Biochemist: The target is a YCII-related domain-containing protein from Actinomycetes, possibly just one domain of it: MADTYVYLIHEGDWDSDAYLGGEPTTDAGPAGKDPSAAAASDMDASFPEHKAFQQAVADLGARIMGGAALQNSRYGGTVTPGSGNRAVEDAVYTDGPFTDTSEVITGFYLVETDDEDTARRIAALVPTTSRIEWRKVFPTGM

The starting minibinder has 66 residues: SLRAAIRRTARQMRDLAAEMDRRGIPLVYPKSGDGDPTEADQIALFYFIEFMILKSRYFRLLLAAQ

Predicted structure:
Amino acid sequence: MADTYVYLIHEGDWDSDAYLGGEPTTDAGPAGKDPSAAAASDMDASFPEHKAFQQAVADLGARIMGGAALQNSRYGGTVTPGSGNRAVEDAVYTDGPFTDTSEVITGFYLVETDDEDTARRIAALVPTTSRIEWRKVFPTGM
Amino acid sequence: SLRAAIRRTARQMRDLAAEMDRRGIPLVYPKSGDGDPTEADQIALFYFIEFMILKSRYFRLLLAAQ
Repeated sequence: MADTYVYLIHEGDWDSDAYLGGEPTTDAGPAGKDPSAAAASDMDASFPEHKAFQQAVADLGARIMGGAALQNSRYGGTVTPGSGNRAVEDAVYTDGPFTDTSEVITGFYLVETDDEDTARRIAALVPTTSRIEWRKVFPTGM
Repeated sequence: SLRAAIRRTARQMRDLAAEMDRRGIPLVYPKSGDGDPTEADQIALFYFIEFMILKSRYFRLLLAAQ
């Protein structure tokens, strides 16, 4: 009886490979103020964390049943399939997202719940710096 | 400092990713089957959520550094 909903996390593109390269390339620090204490406080106090999201889903009687963290725009793209029999060589392959926005999908969740109002409320709780796109998974039975 | 927080979070992400590789835990969490979560499901969810936490922090720290 429960339905599944997908929650696509849209955020600005980012260098997801930077953490693999060790230290940052500059030791001088970022331009502008030195906000390390403020940034840490924001991360600890005000920004909704994925742990809090996990708990909130459970508190609403729903369940996370899937998800993934996604790479930046260099590790994917957009394809417009060819017409007719959809021959692979007839498709149009484009790097990056379909829209002309700079946002990419950085992750997603699949959440199980039997109530669409609950599913909509869950969308408001998904951590993001931009927006969440959500949609019911087509029911196939059971 | 902000730079120190960025470096610390990046190290935490690398360490977590390496541990997930060693244990064969992908960043794609699928609950197995229709029943209650298994112990393997619970472990996979734990690592997935931990990675999402660190990724979000790292991303937010990079934004603050701009």

Where does it sit?

Structural biologist: Its two helices and connecting loop lie against the target's strands and neighboring helices and loops. These structures and all changes in binding are computed, with nothing measured experimentally.

Biochemist: Binder Ile49, in the second helix, rests against target Lys51, Gln54 and Tyr109. What does arginine in its place do?

Structural biologist: Predicted binding is reduced. No reliable pose emerges, but a long, charged side chain probably suits this spot less than a compact hydrophobic one.

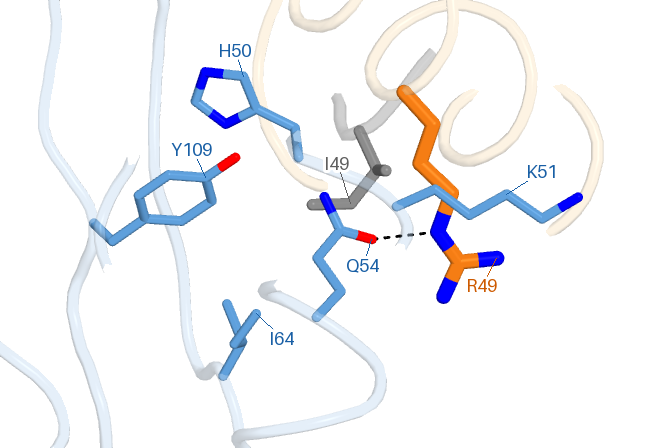
Arginine (orange) in place of Ile49 (gray), with target residues including Lys51, Gln54 and Tyr109 in blue. Dashes in these pictures mark polar contacts in a single prediction; some don't hold up in repeat predictions, and the text doesn't count them.

Biochemist: On that helix, Phe48 touches target Gly67, Ala68 and Tyr109, while Met52 touches target His50, Ala69 and Tyr109. What about tryptophan in place of Phe48 with proline in place of Met52?

Structural biologist: Predicted binding is greatly reduced, and the placement is uncertain. Proline may disrupt the helix and tryptophan may crowd the interface; their effects cannot be separated.

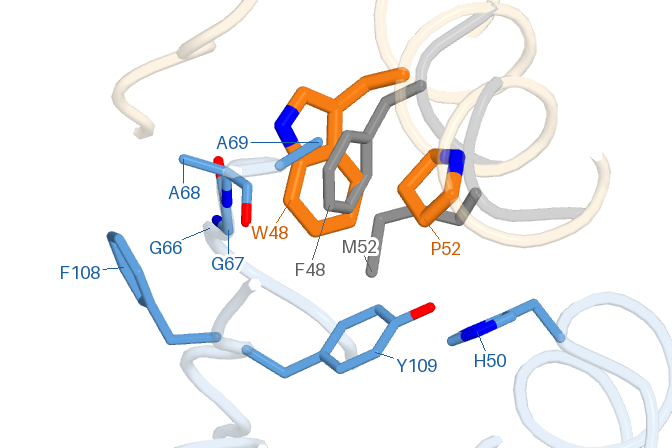
Tryptophan in place of Phe48 and proline in place of Met52, near target His50 and Tyr109.

Biochemist: The binder's loop residue Tyr29 lies along target Ile64, Met65 and Gly66, with a backbone hydrogen bond to Gly67. And phenylalanine in its place?

Structural biologist: That sharply reduces predicted binding, leaving no dependable pose. Only the hydroxyl is removed, so it appears important, although the contacts do not show why.

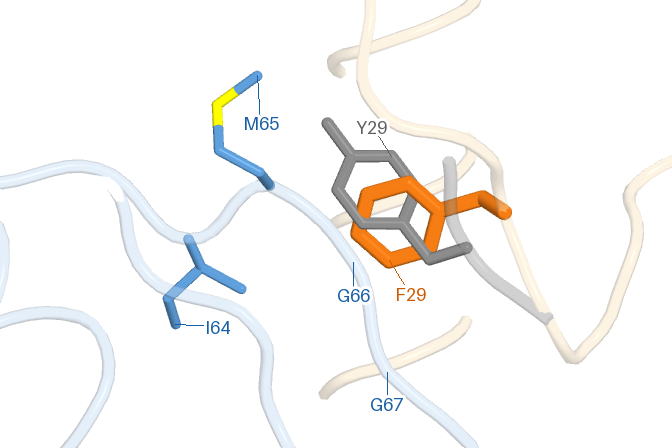
Phenylalanine in place of Tyr29, beside target Ile64 through Gly67.

Biochemist: Binder Arg3, in the first helix, touches target Ala28, and loop residue Asp36 grazes target Arg63. Suppose we have leucine in place of Arg3 and glutamine in place of Asp36?

Structural biologist: This mutant has reduced predicted binding. Neither new residue holds a steady contact, and the pose shifts, costing binder Lys55 its hydrogen bond to target Thr106. New packing elsewhere apparently cannot compensate.

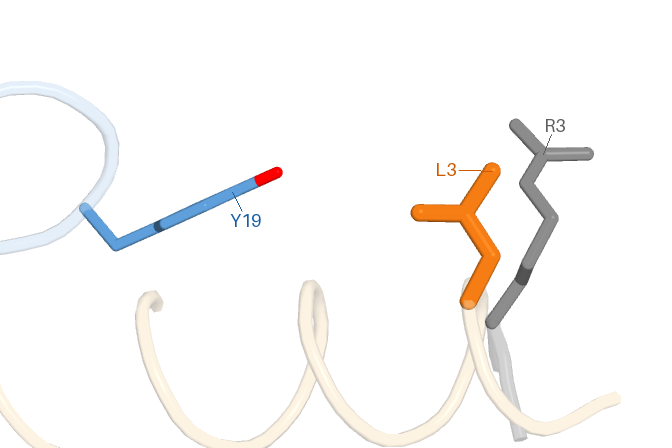
Leucine in place of Arg3, with target Tyr19.

Biochemist: Late in the second helix, Arg60 meets target Met43, Phe47 and Thr129. How does valine in its place fare?

Structural biologist: Predicted binding is reduced. The new contacts are uncertain, but valine probably lacks the reach, and it favors helices less.

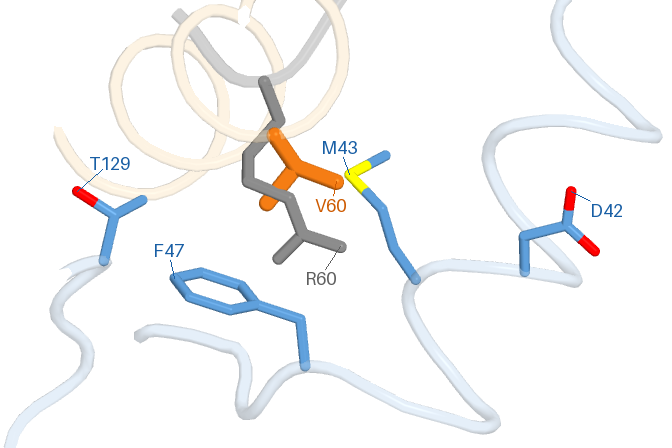
Valine in place of Arg60, near target Met43, Phe47 and Thr129.

Biochemist: And proline in place of Arg60, facing those same residues?

Structural biologist: The reduction in predicted binding is large. There is no trustworthy pose, but proline plausibly adds helix distortion to the lost packing.

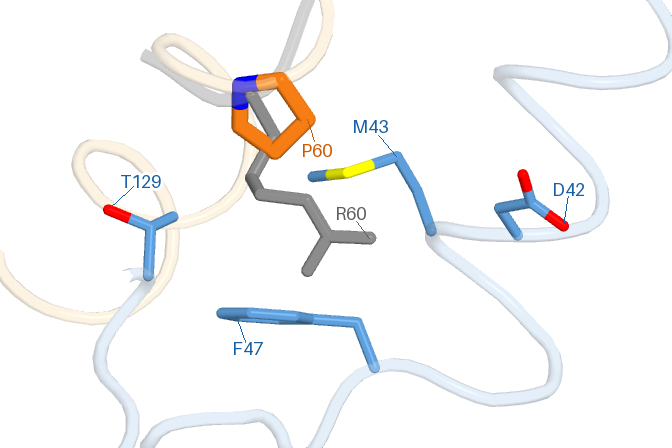
Proline in place of Arg60, near target Met43, Phe47 and Thr129.

Biochemist: What about serine in place of Arg3, by target Ala28, together with phenylalanine in place of Tyr29, along the target strand?

Structural biologist: Together they reduce predicted binding, though less than the phenylalanine alone. With the pose unresolved, that difference is unexplained.

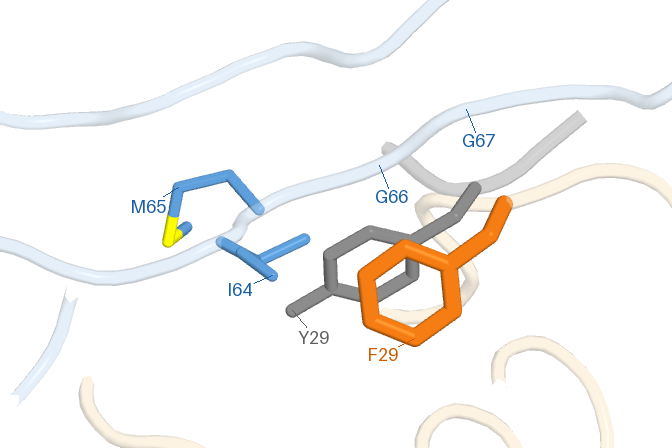
Phenylalanine in place of Tyr29 in the double mutant, beside target Ile64 through Gly67.

Biochemist: In the first helix, Met13 touches target Tyr19. What of isoleucine in place of Met13, plus serine in place of Met52, which meets target His50, Ala69 and Tyr109?

Structural biologist: Predicted binding is strongly reduced, with no clear placement. Serine may leave a hydrophobic space empty. Both mutants replacing Met52 fare badly, but neither isolates it.

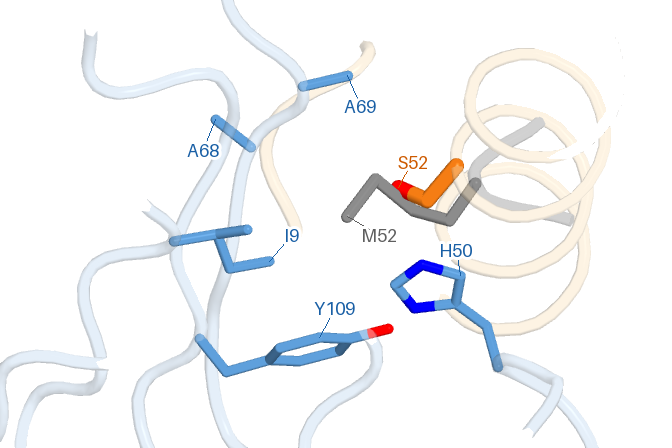
Serine in place of Met52, near target His50, Ala69 and Tyr109.

Biochemist: Binder Arg14 lies against target Tyr19 and Leu20, hydrogen bonding to the Tyr19 backbone, and loop residue Pro37 touches target Arg63. What happens with methionine in place of Arg14 and glutamine in place of Pro37?

Structural biologist: Predicted binding is essentially unchanged, so the starting design remains our reference. Methionine keeps the Tyr19 packing, while glutamine has no steady partner. The pose shifts, and a new salt bridge from binder Arg57 to target Asp44 may offset the losses.

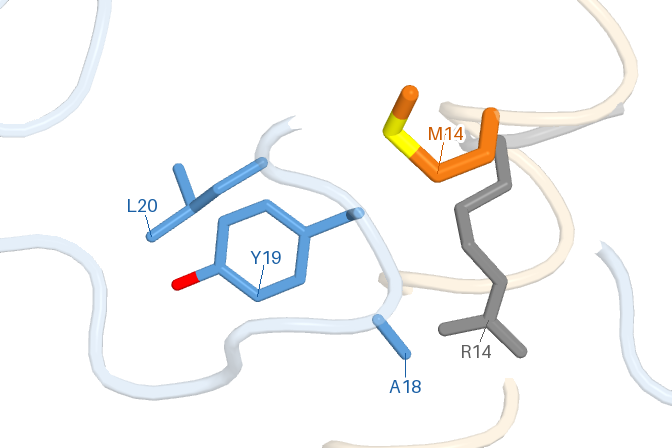
Methionine in place of Arg14, near target Ala18, Tyr19 and Leu20.

Biochemist: And histidine alone in place of Arg3, beside target Ala28?

Structural biologist: It reduces predicted binding and leaves the pose in doubt. Every mutant lacking this arginine loses ground, suggesting its length or charge helps.

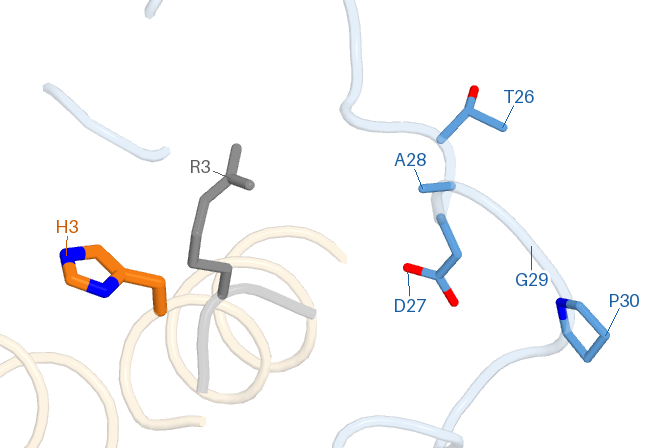
Histidine in place of Arg3, near target Thr26 through Pro30.

Biochemist: What about lysine in place of Arg14, against target Tyr19 and Leu20?

Structural biologist: Predicted binding is reduced. Lysine touches Tyr19 but loses Leu20 and the hydrogen bond. The methionine mutant loses those too, but may compensate better elsewhere.

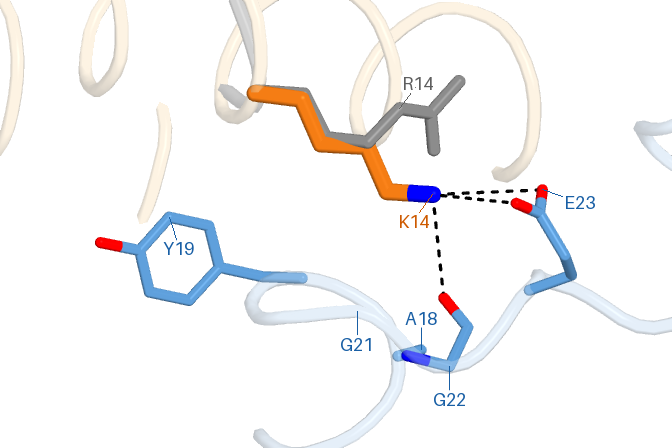
Lysine in place of Arg14, near target Ala18 and Tyr19.

Biochemist: And tryptophan in place of Arg14, at that same patch?

Structural biologist: Here too, predicted binding is reduced. Its contacts cannot be assigned reliably; the rigid ring may fit less easily than a flexible chain.

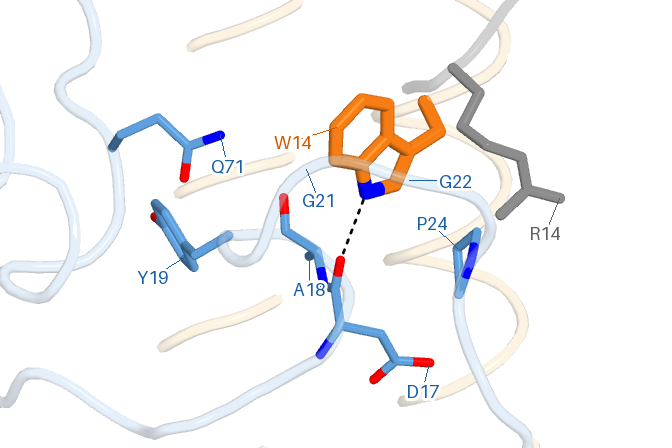
Tryptophan in place of Arg14, near target Ala18, Tyr19 and Pro24.

Biochemist: In the second helix, Phe46 has no steady partner, while Phe59 touches target Glu11, Gly12, Trp14 and Thr129. What follows from aspartate in place of Phe46 and isoleucine in place of Phe59?

Structural biologist: Predicted binding is improved, and this becomes the reference. Ile59 nestles against target Trp14 and Thr106, Asp46 brushes target Gln54, and binder Tyr58 gains contact with Trp14. The smaller isoleucine may let the helix settle, although either replacement could be responsible.

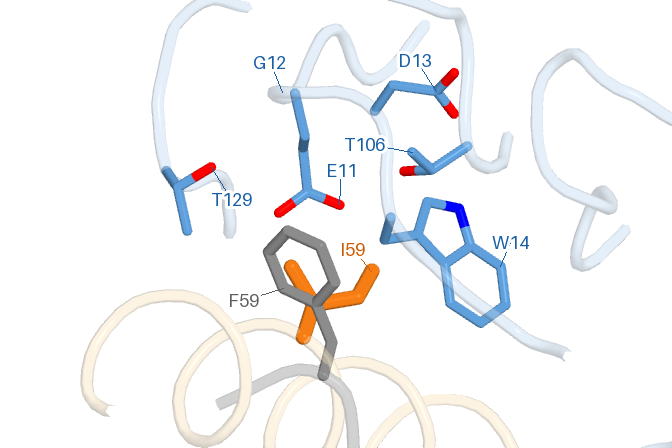
Isoleucine in place of Phe59, near target Trp14 and Thr106.

Biochemist: Midway along that helix, Ile53 touches target His50 and Lys51. What does aspartate in its place do?

Structural biologist: It improves predicted binding and is carried forward. Asp53 contacts target Pro48 and His50 and hydrogen bonds to the backbone of Glu49, His50 and Lys51. Its carboxylate probably caps the start of that target helix, where backbone NH groups need acceptors that isoleucine cannot supply.

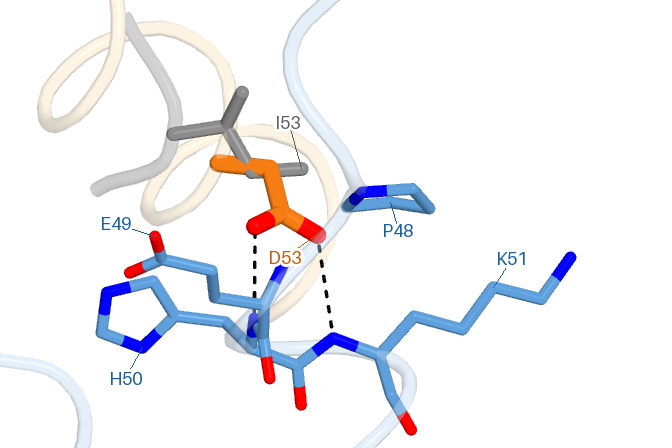
Aspartate in place of Ile53, beside target Pro48 through Lys51.

Biochemist: How about tyrosine in place of Phe48, over target Gly67, Ala68 and Tyr109?

Structural biologist: Predicted binding is greatly reduced. Tyrosine keeps those contacts and even adds hydrogen bonds to the backbone of target Ala68 and Phe108, so the contacts do not explain it. Perhaps burying the hydroxyl in a tight space costs more than the bonds repay.

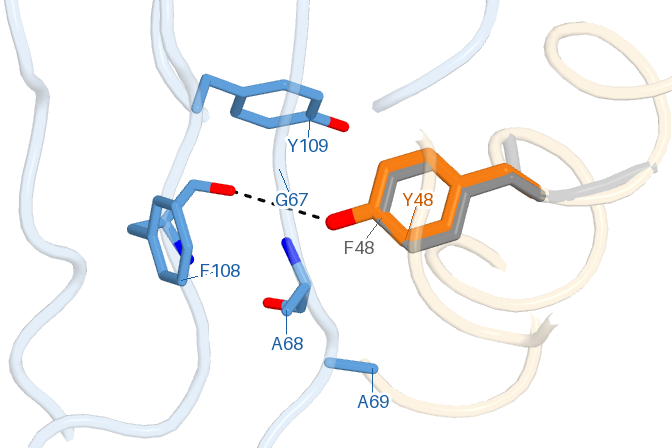
Tyrosine in place of Phe48, near target Ala68, Phe108 and Tyr109.

Biochemist: In the binder's loop, Pro30 only skims target Met65. And arginine in its place?

Structural biologist: Improved predicted binding makes this the new reference. Arg30 only lightly contacts target Met65 and Gly66, while binder Leu63 gains contact with target Gly12. The benefit may be indirect, through a loop freed from proline's constraint.

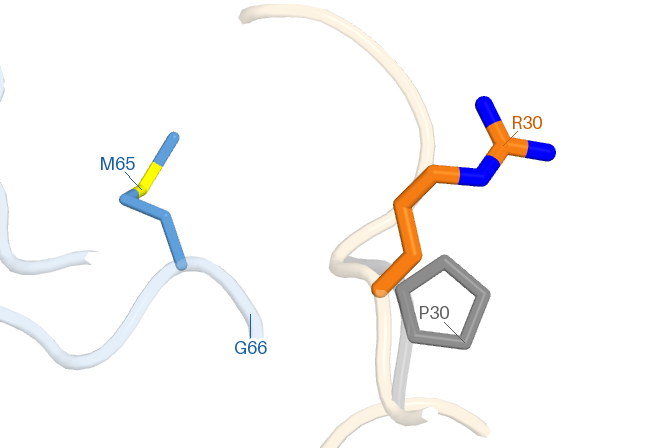
Arginine in place of Pro30, near target Met65 and Gly66.

Biochemist: Gln12, in the first helix, has no lasting target contact. What about leucine in its place?

Structural biologist: Predicted binding is about the same, so the reference stays. Leucine also finds no partner, and a new contact between binder Ile6 and target Pro24 apparently adds little.

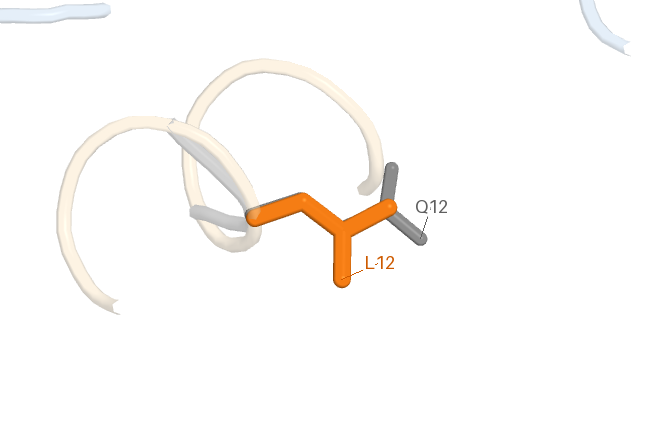
Leucine in place of Gln12, with no target residue close enough to draw.

Biochemist: Binder Lys31, in the loop, touches target Met65 and the similarly charged Arg63, and pairs its backbone with Met65. What does methionine in its place do?

Structural biologist: It leaves predicted binding effectively unchanged and is not kept. The packing and backbone bond persist without the like charge. Target Arg63 gains hydrogen bonds to the binder's loop backbone but loses its salt bridge with binder Asp36 and contact with Pro37, so the effects may cancel.

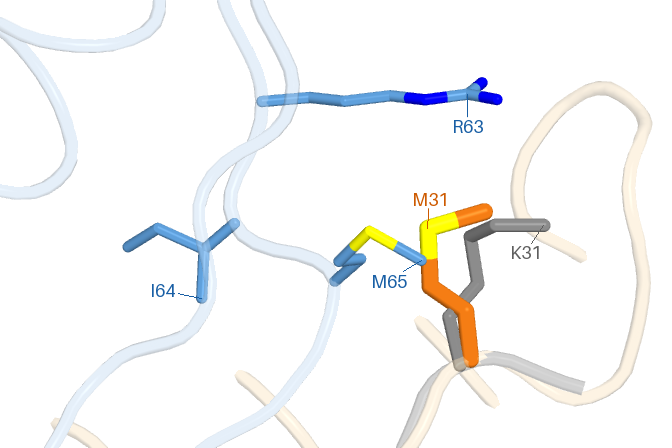
Methionine in place of Lys31, beside target Arg63, Ile64 and Met65.

Biochemist: Which design is best overall?

Structural biologist: The one carrying Arg30, Asp46, Asp53 and Ile59, with predicted binding greatly improved over the start: SLRAAIRRTARQMRDLAAEMDRRGIPLVYRKSGDGDPTEADQIALDYFIEFMDLKSRYIRLLLAAQ

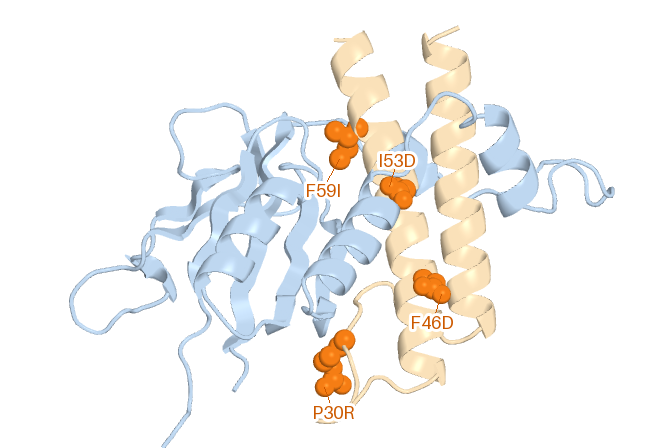
The final complex, with the target pale blue, the binder pale orange and the replaced side chains as orange spheres.

Biochemist: So what does this target want from a binder?

Structural biologist: The predictions favor a loop that pairs its backbone with target Met65 and Gly67 and keeps tyrosine at binder position 29. Position 31 accepts lysine or methionine, and position 30 prefers arginine to proline.

On the second helix, they favor hydrophobic Phe48, Ile49 and Met52 around target Tyr109, with Asp53 accepting hydrogen bonds from the target helix's backbone. Ile59 against target Trp14 and Asp46 by target Gln54 are supported as a pair. Arginine is worth keeping at binder positions 3, 14 and 60.

They disfavor proline within the second helix, arginine at position 49, and two seemingly mild changes: removing the hydroxyl of Tyr29 or adding one to Phe48.